# Changing a nanobody against phosphohistidine phosphatase

Target, phosphohistidine phosphatase from Micrococcales: MTRTLVLVRHARTEQGNAGGDHARELLPEGRREAAAAGRWLVQEVGAPGLALVSSAVRAGQTWAGMADAGGLGEVEVWSDRRLYNAEPWVLLEAVREVPEAVSTVVLVAHSPGVPALAAGLADEEASDGAAFTRLRQGFGTSTCAVLEHEGDWADLGEGSARLLTVASPRAQE

Starting nanobody, numbered sequentially along its chain: QVQLQESGGGLVQPGGSLRLSCAASGTISRFYKMGWYRQAPGKERELVASIYGNALPDYAESVEGRFTISRDNVKNTLYLQMNSLKPEDTAMYYCRDDYTGSWGQGTQVTVSS

Backbone model:
């Protein structure tokens, strides 16, 4: 069975916040980025069965903006402190815990963990060459990487997926 | 346990190029960084470049634009392409794997006229 993982770096944020890094919020441009990413997600991938979202305010706001714009209000959300500024192996463990009945998962978190996870999961030979090149060049805010894995979430690992797309949906309507 | 073996060092004229290799035997992880460090005589070991899987390279300011790090996940080999070499690049170069904390034994790079 094909399982689809969409990895999203949170949208553009303010540089600091009196409440600390965890409390940093999206800028108006970031809210527009999130909306564009949500519409893009539905159009290119479809509705996910589950969203794994870092507990950081900016990550929650990114998913909220995506969900509002994409009509994804019914999607189950797991807000998880482990995903906050997490290393790629921590993100991987979280994805491996997803129920096997879920076929499409979106994970909203941070750089460099998100793009590093994408790079580690992708079988470069089986992946889209342009997508892999784009991944190497950088992973801006609201950038989405789409990976496909043939098998169980529990078996997701190094080189087990194909990187299909890396896109930075624009804030235009 | 992993063993790391560097190769490709040598003597080269200023402006020349070298390609360093670091072959890993044993288990390494794409989800952890690998990197190149160098130590010149009388100086502390310093990070030169690092990379996750085969993406997100990061470089010391002194080598940016001249050096390129890459990683072949099939061969479990880390590379450092060193172009436009300068005398100040002279050092022992070491490979490190952050997953195991292992270091190689080093390969000498000497840049002199």
């Amino acid at each position: 069975m094909t399982r689809t993982l969409v990895l999203v770096r949170h949208a553009r944020t303010e540089q600091g916040n009196a409440g600390g890094d965890h409390a940093r919020e999206l800028l108006p441009e970031g809210r527009r980025e999130a909306a564009a990413a949500g519409r893009w997600l539905v159009q290119e991938v479809g509705a996910p069965g589950l969203a794994l979202v870092s507990s950081a305010v900016r990550a929650g706001q990114t998913w909220a903006g995506m969900a509002d714009a994409g009509g994804l209000g019914e999607v189950e959300v797991w807000s998880d402190r482990r995903l906050y500024n997490a290393e790629p192996w921590v993100l991987l463990e979280a994805v491996r815990e997803v129920p096997e009945a879920v076929s499409t998962v979106v994970l909203v978190a941070h750089s460099p963990g998100v793009p590093a996870l994408a790079a580690g999961l992708a079988d470069e030979e089986a992946s889209d060459g342009a997508a892999f090149t784009r991944l190497r060049q950088g992973f801006g805010t609201s950038t989405c990487a789409v990976l496909e894995h043939e098998g169980d979430w529990a078996d997701l690992g190094e080189g087990s997926a194909r990187l299909l797309t890396v896109a930075s949906p624009r804030a235009q309507e | 346990q992993v063993q790391l073996q560097e190769s490709g060092g040598g003597l080269v004229q200023p402006g020349g190029s070298l390609r360093l290799s670091c072959a890993a035997s044993g288990t390494i992880s794409r989800f952890y960084k690998m990197g190149w460090y160098r130590q010149a005589p009388g100086k502390e070991r310093e990070l030169v470049a690092s990379i996750y899987g085969n993406a997100l390279p990061d470089y010391a300011e002194s080598v940016e634009g001249r050096f390129t790090i890459s990683r072949d996940n099939v061969k479990n080999t880390l590379y450092l392409q060193m172009n436009s070499l300068k005398p100040e690049d002279t050092a022992m170069y070491y490979c490190r794997d952050d997953y195991t904390g292992s270091w190689g034994q080093g390969t000498q790079v000497t840049v002199s006229s």

Every structure and every shift in binding described here is predicted, not measured.

## Arg30Phe, Tyr32Leu and Asn54Ser

Do Arg30Phe, Tyr32Leu and Asn54Ser compromise predicted binding relative to the starting nanobody?

Yes, severely, so the start remains the parent sequence. In its CDR1 loop, Arg30 hydrogen-bonds to the backbone of target Gly120 and Ala122, and Tyr32 to target Trp89. Asn54, in CDR2, only grazes the target. The mutant cannot be placed reliably, but phenylalanine and leucine side chains cannot form those bonds, which may contribute.

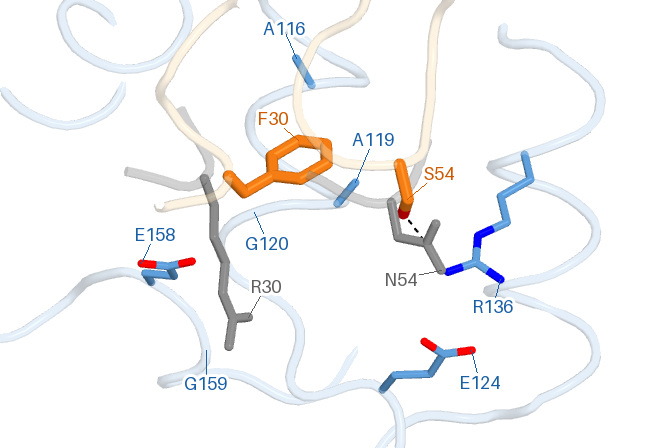
Arg30Phe and Asn54Ser, with old side chains gray and new ones orange, near target Gly120, Glu124 and Glu158 in blue. Only one of the repeated predictions is pictured each time, with dashes for its possible hydrogen bonds; a bond that most other predictions lack is treated as absent in the text.

## Tyr52Phe and Leu56Gln

Is Tyr52Phe with Leu56Gln favourable or unfavourable for modelled binding?

Strongly unfavourable, and neither change is kept. Binder Tyr52 hydrogen-bonds to target Glu87 and rests against Pro88, Pro112 and Ala116, while binder Leu56 covers target Pro112, Pro115 and Ala116. No dependable complex emerges for the mutant. Removing the tyrosine hydroxyl and bringing a polar amide to a nonpolar patch are both plausible costs.

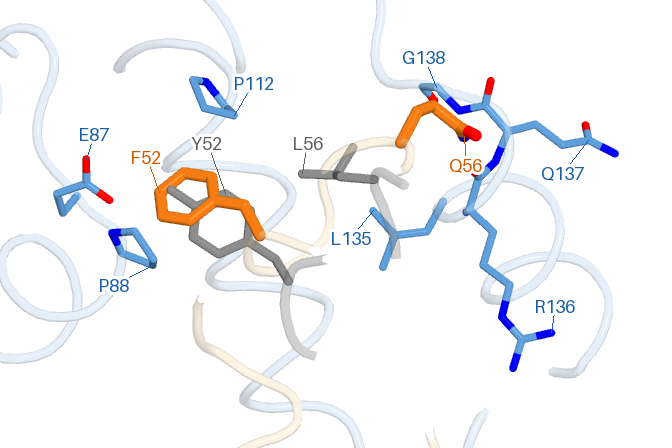
Tyr52Phe and Leu56Gln overlaid on the parent's pose, near target Glu87, Pro88 and Pro112.

## Arg30Gln, Phe31Leu and Gly101Asp

Are Arg30Gln, Phe31Leu and Gly101Asp together predicted to be affinity-enhancing, affinity-reducing or affinity-neutral?

Affinity-enhancing in the model, so this mutant becomes the parent sequence. Binder Gln30 gives up arginine's bonds to target Gly120 and Ala122 but keeps its backbone bond to target Glu158. Binder Leu31 touches target Leu117, Gly120 and Glu158, only part of the surface phenylalanine covered. Position 101, in CDR3, makes no lasting contact before or after. These reduced contacts do not explain the gain.

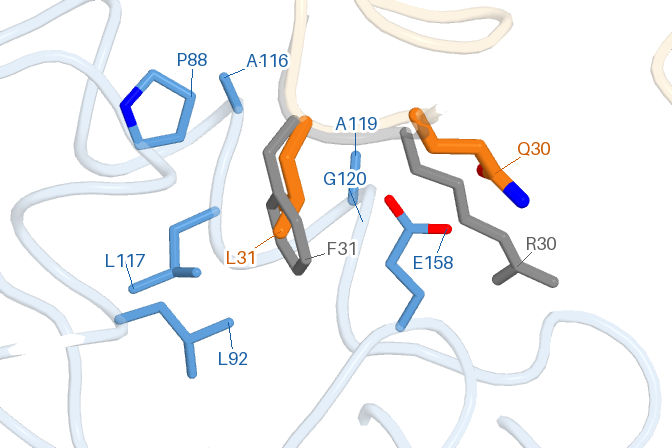
Phe31Leu and Arg30Gln beside target Leu117, Gly120 and Glu158.

## Leu31Lys, Tyr52Leu and Leu56Phe

Do Leu31Lys, Tyr52Leu and Leu56Phe weaken computed binding relative to the parent sequence?

Yes, greatly, and the mutant is dropped. Its placement is uncertain, so the causes are inferred. Lysine would bring a charge near target Leu117, leucine cannot reproduce tyrosine's bond to target Glu87, and phenylalanine may crowd target Pro115 and Ala116.

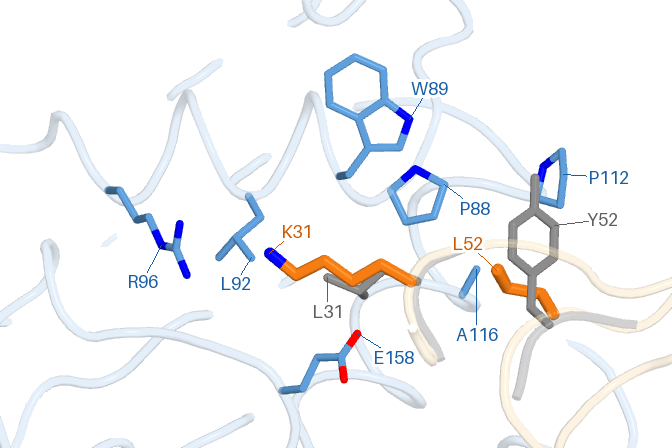
Leu31Lys and Tyr52Leu superimposed on the parent's pose, with target Pro88, Trp89 and Pro112.

## Tyr32Gly, Leu56Val and Asp58Ser

Does the model find Tyr32Gly, Leu56Val and Asp58Ser favourable or unfavourable for binding?

Favourable, and all three carry forward. Binder Gly32 loses tyrosine's contact with target Trp89, and binder Val56 keeps target Pro115 but loses Ala116. Binder position 58 has no stable contact either way. Meanwhile, the binder's unchanged Asn54 gains a hydrogen bond to target Glu124. Smaller side chains may let CDR2 settle differently, though no single change can be credited.

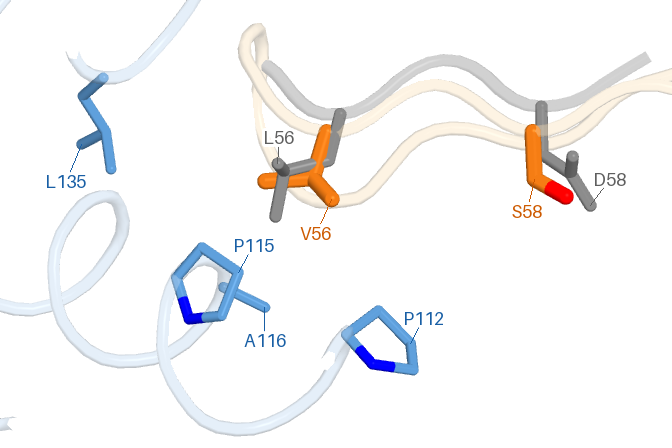
Leu56Val and Asp58Ser, shown with target Pro112, Pro115 and Ala116.

## Lys33Arg and Tyr99Leu

Would Lys33Arg with Tyr99Leu be expected to enhance affinity, reduce it or leave it alone?

It enhances predicted affinity, and both changes join the parent sequence. In CDR3, Leu99 lies against target Trp89, whereas tyrosine had no consistent partner. Binder Leu31 also gains contact with target Pro88. This added nonpolar packing may explain the improvement. Binder position 33 has no regular target contact with either side chain, but could act indirectly.

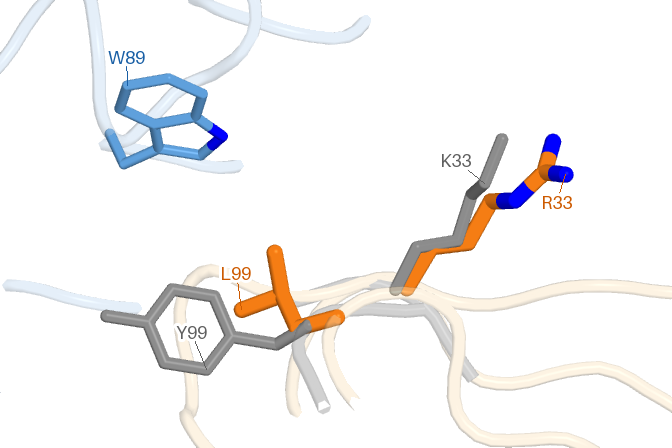
Tyr99Leu and Lys33Arg, shown with target Trp89.

## Ser29Ile, Leu31His and Leu99Phe

Is predicted binding compromised by Ser29Ile, Leu31His and Leu99Phe?

Yes, badly, so the parent sequence stands. The model finds no convincing arrangement for this mutant. Isoleucine lacks the hydroxyl with which binder Ser29 bonds to target Glu158. Histidine may be too polar for the patch around target Leu117, and phenylalanine may fit target Trp89 less well than leucine does.

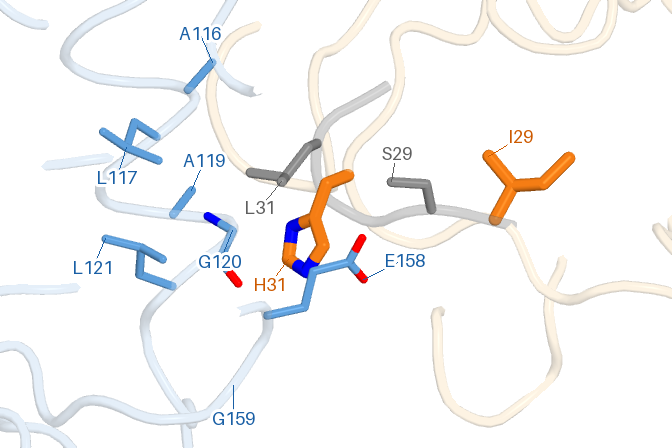
Leu31His and Ser29Ile overlaid on the parent's pose, near target Leu117, Gly120 and Glu158.

## Leu31Phe, Val56Ile and Pro57Val

Are Leu31Phe, Val56Ile and Pro57Val favourable or unfavourable for computed binding?

Neither; the set looks neutral and is not adopted. Binder Phe31 retains leucine's partners and adds target Leu92, Leu121 and Gly157. Binder Ile56 extends beyond target Pro115 to Ala116, Ala119 and Leu135, while binder Val57 loses proline's faint touch on target Arg136. The broader packing brings no clear benefit, and the contacts do not show why.

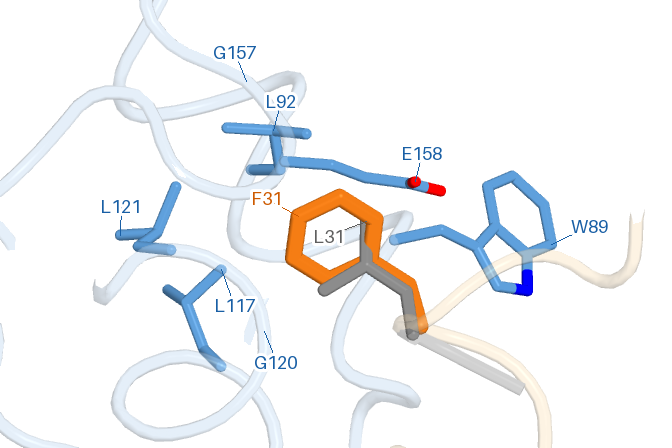
Leu31Phe among target Trp89, Leu92, Leu117 and Leu121.

## Gln30Arg, Ala55Leu and Leu99Lys

Does the model class Gln30Arg, Ala55Leu and Leu99Lys as affinity-enhancing, affinity-reducing or affinity-neutral?

Sharply affinity-reducing by prediction, and none is kept. Binder Arg30 adds bonds to the backbone of target Ala119 and Ala122, and binder Leu55 reaches beyond target Arg136 to Ala119, Phe132 and Leu135. However, binder Asn54 loses its bonds to target Glu124 and Arg136, perhaps displaced by its larger neighbour. Binder Lys99 still meets target Trp89, but its charge may be costly to bury.

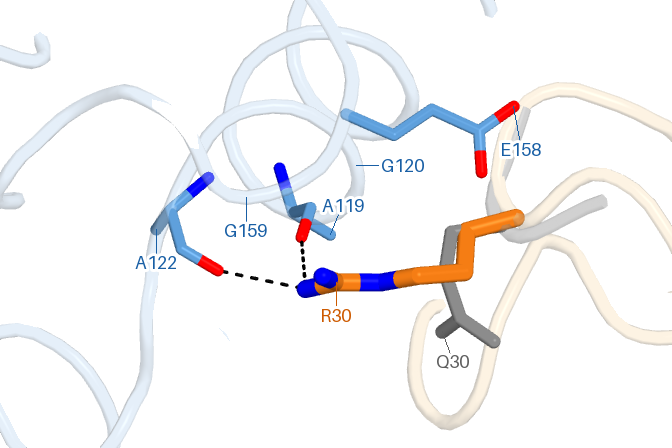
Gln30Arg beside target Ala119, Gly120 and Ala122.

## Leu31Trp, Tyr52Arg and Ala55Arg

Do Leu31Trp, Tyr52Arg and Ala55Arg compromise modelled binding?

Yes, by a wide margin, leaving the parent sequence unchanged. With no trustworthy structure, the explanation is tentative. Tryptophan may be too large for the site by target Leu117. Binder Arg52 removes a ring that lay against target Pro88 and Pro112, and binder Arg55 could repel target Arg136.

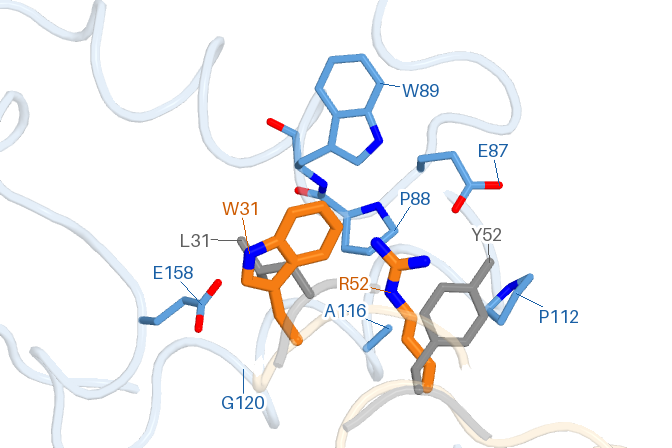
Leu31Trp and Tyr52Arg superimposed on the parent's pose, near target Glu87, Pro88 and Trp89.

## Ser29Thr, Tyr52Trp and Leu99Trp

Is the predicted effect of Ser29Thr, Tyr52Trp and Leu99Trp on binding favourable or unfavourable?

Very unfavourable, and the mutant is discarded. All three side chains grow, and no clear binding mode remains. Threonine's extra methyl might disturb the bond to target Glu158. Binder Trp52 lacks the hydroxyl that met target Glu87, and binder Trp99 may crowd target Trp89.

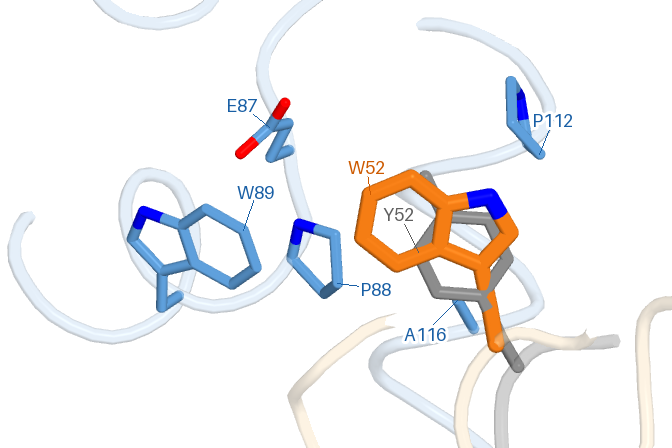
Tyr52Trp with target Glu87, Pro88, Pro112 and Ala116.

## Leu31Ile and Asn54Arg

Does Leu31Ile with Asn54Arg enhance, reduce or preserve computed affinity?

Computed affinity falls steeply, so the parent sequence stays. Binder Asn54 bonds to target Glu124 and, through its backbone, to target Arg136. Arginine complements glutamate's charge but may be too long for that geometry. Isoleucine branches closer to the backbone than leucine and may fit poorly by target Leu117. The mutant's position is too uncertain to check either idea.

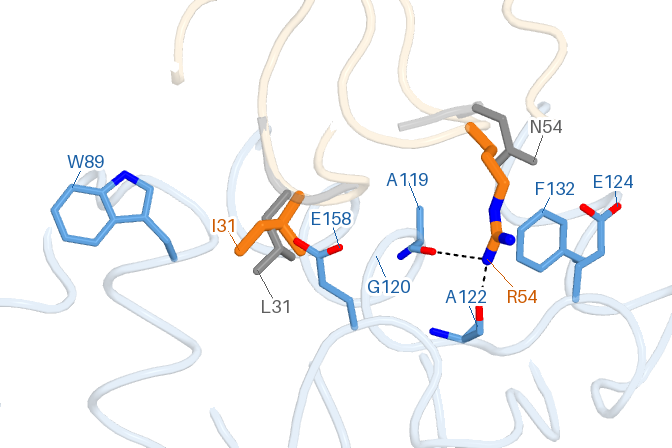
Leu31Ile and Asn54Arg with target Trp89, Glu124 and Phe132.

## Leu31Pro and Tyr52Phe

Are Leu31Pro and Tyr52Phe expected to compromise binding?

Yes, heavily, and neither carries forward. The complex cannot be modelled with confidence. Proline could distort CDR1 and give up leucine's packing around target Trp89 and Leu117, while phenylalanine again removes the hydroxyl that bonds to target Glu87.

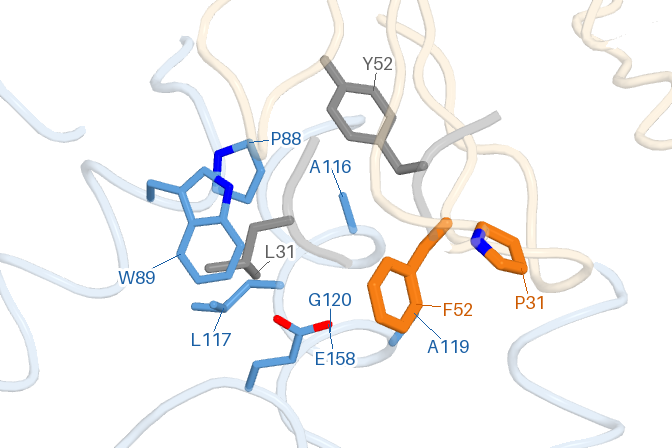
Tyr52Phe and Leu31Pro with target Pro88, Trp89 and Leu117.

## Ser29Tyr and Gln30Met

Is Ser29Tyr with Gln30Met favourable or unfavourable for predicted binding?

Unfavourable, though less drastically than the preceding mutant, and the parent sequence is retained. Binder Tyr29 leans on target Glu158 where serine made a hydrogen bond, and binder Met30 preserves the backbone bond to that glutamate. Binder Leu31 gains its own backbone bond there but loses target Pro88 and Trp89, suggesting that CDR1 shifts away from useful packing.

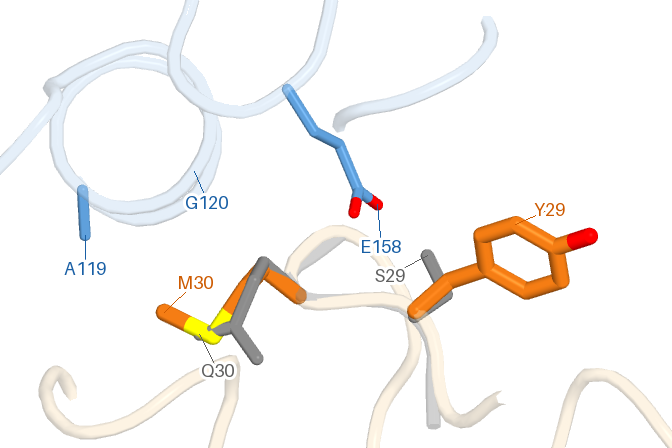
Gln30Met and Ser29Tyr near target Ala119, Gly120 and Glu158.

## Leu31Asn, Ala55Tyr and Val56Leu

In the model, are Leu31Asn, Ala55Tyr and Val56Leu affinity-enhancing, affinity-reducing or affinity-neutral?

They reduce predicted affinity greatly and are not kept. No reliable complex is found. Asparagine is probably too polar for the surface around target Trp89 and Leu117, and tyrosine may crowd target Arg136. Binder Leu56 is a less likely cause, since earlier parent sequences accommodate it.

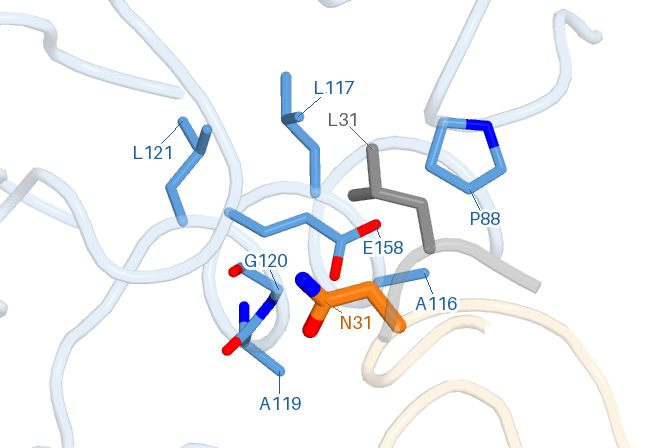
Leu31Asn overlaid on the parent's pose, near target Pro88, Leu117 and Leu121.

## The resulting nanobody

The best design overall is: QVQLQESGGGLVQPGGSLRLSCAASGTISQLGRMGWYRQAPGKERELVASIYGNAVPSYAESVEGRFTISRDNVKNTLYLQMNSLKPEDTAMYYCRDDLTDSWGQGTQVTVSS

It carries Arg30Gln, Phe31Leu, Tyr32Gly, Lys33Arg, Leu56Val, Asp58Ser, Tyr99Leu and Gly101Asp. Its predicted binding is far better than the starting nanobody's, with moderate confidence in the modelled interface.

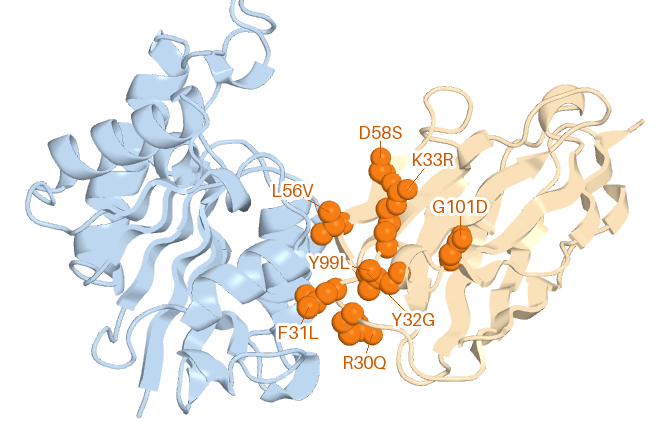
The whole final complex, with the target pale blue, the binder pale orange and side chains that differ from the start as orange spheres.

## What this target wants from a binder

The predictions favour modest nonpolar side chains flanked by hydrogen bonds. Binder position 31 suits leucine or phenylalanine against target Pro88, Trp89 and Leu117. Binder Leu99 also covers target Trp89, while the binder's small Ala55 and Val56 meet target Arg136 and Pro115, respectively.

The favoured hydrogen bonds link binder Ser29 and the backbone of Gln30 to target Glu158, binder Tyr52 to target Glu87, and binder Asn54 to target Glu124 and Arg136.

The predictions disfavour replacing binder Ser29, Tyr52 or Asn54, enlarging Ala55, or exchanging Leu99 for an aromatic residue or lysine. At binder position 31, they disfavour polar or charged residues, proline, tryptophan and even isoleucine. Every mutant combines several changes, so these preferences are inferences. Extra contacts alone are a poor guide, and the predictions favour packing that leaves this set of hydrogen bonds intact.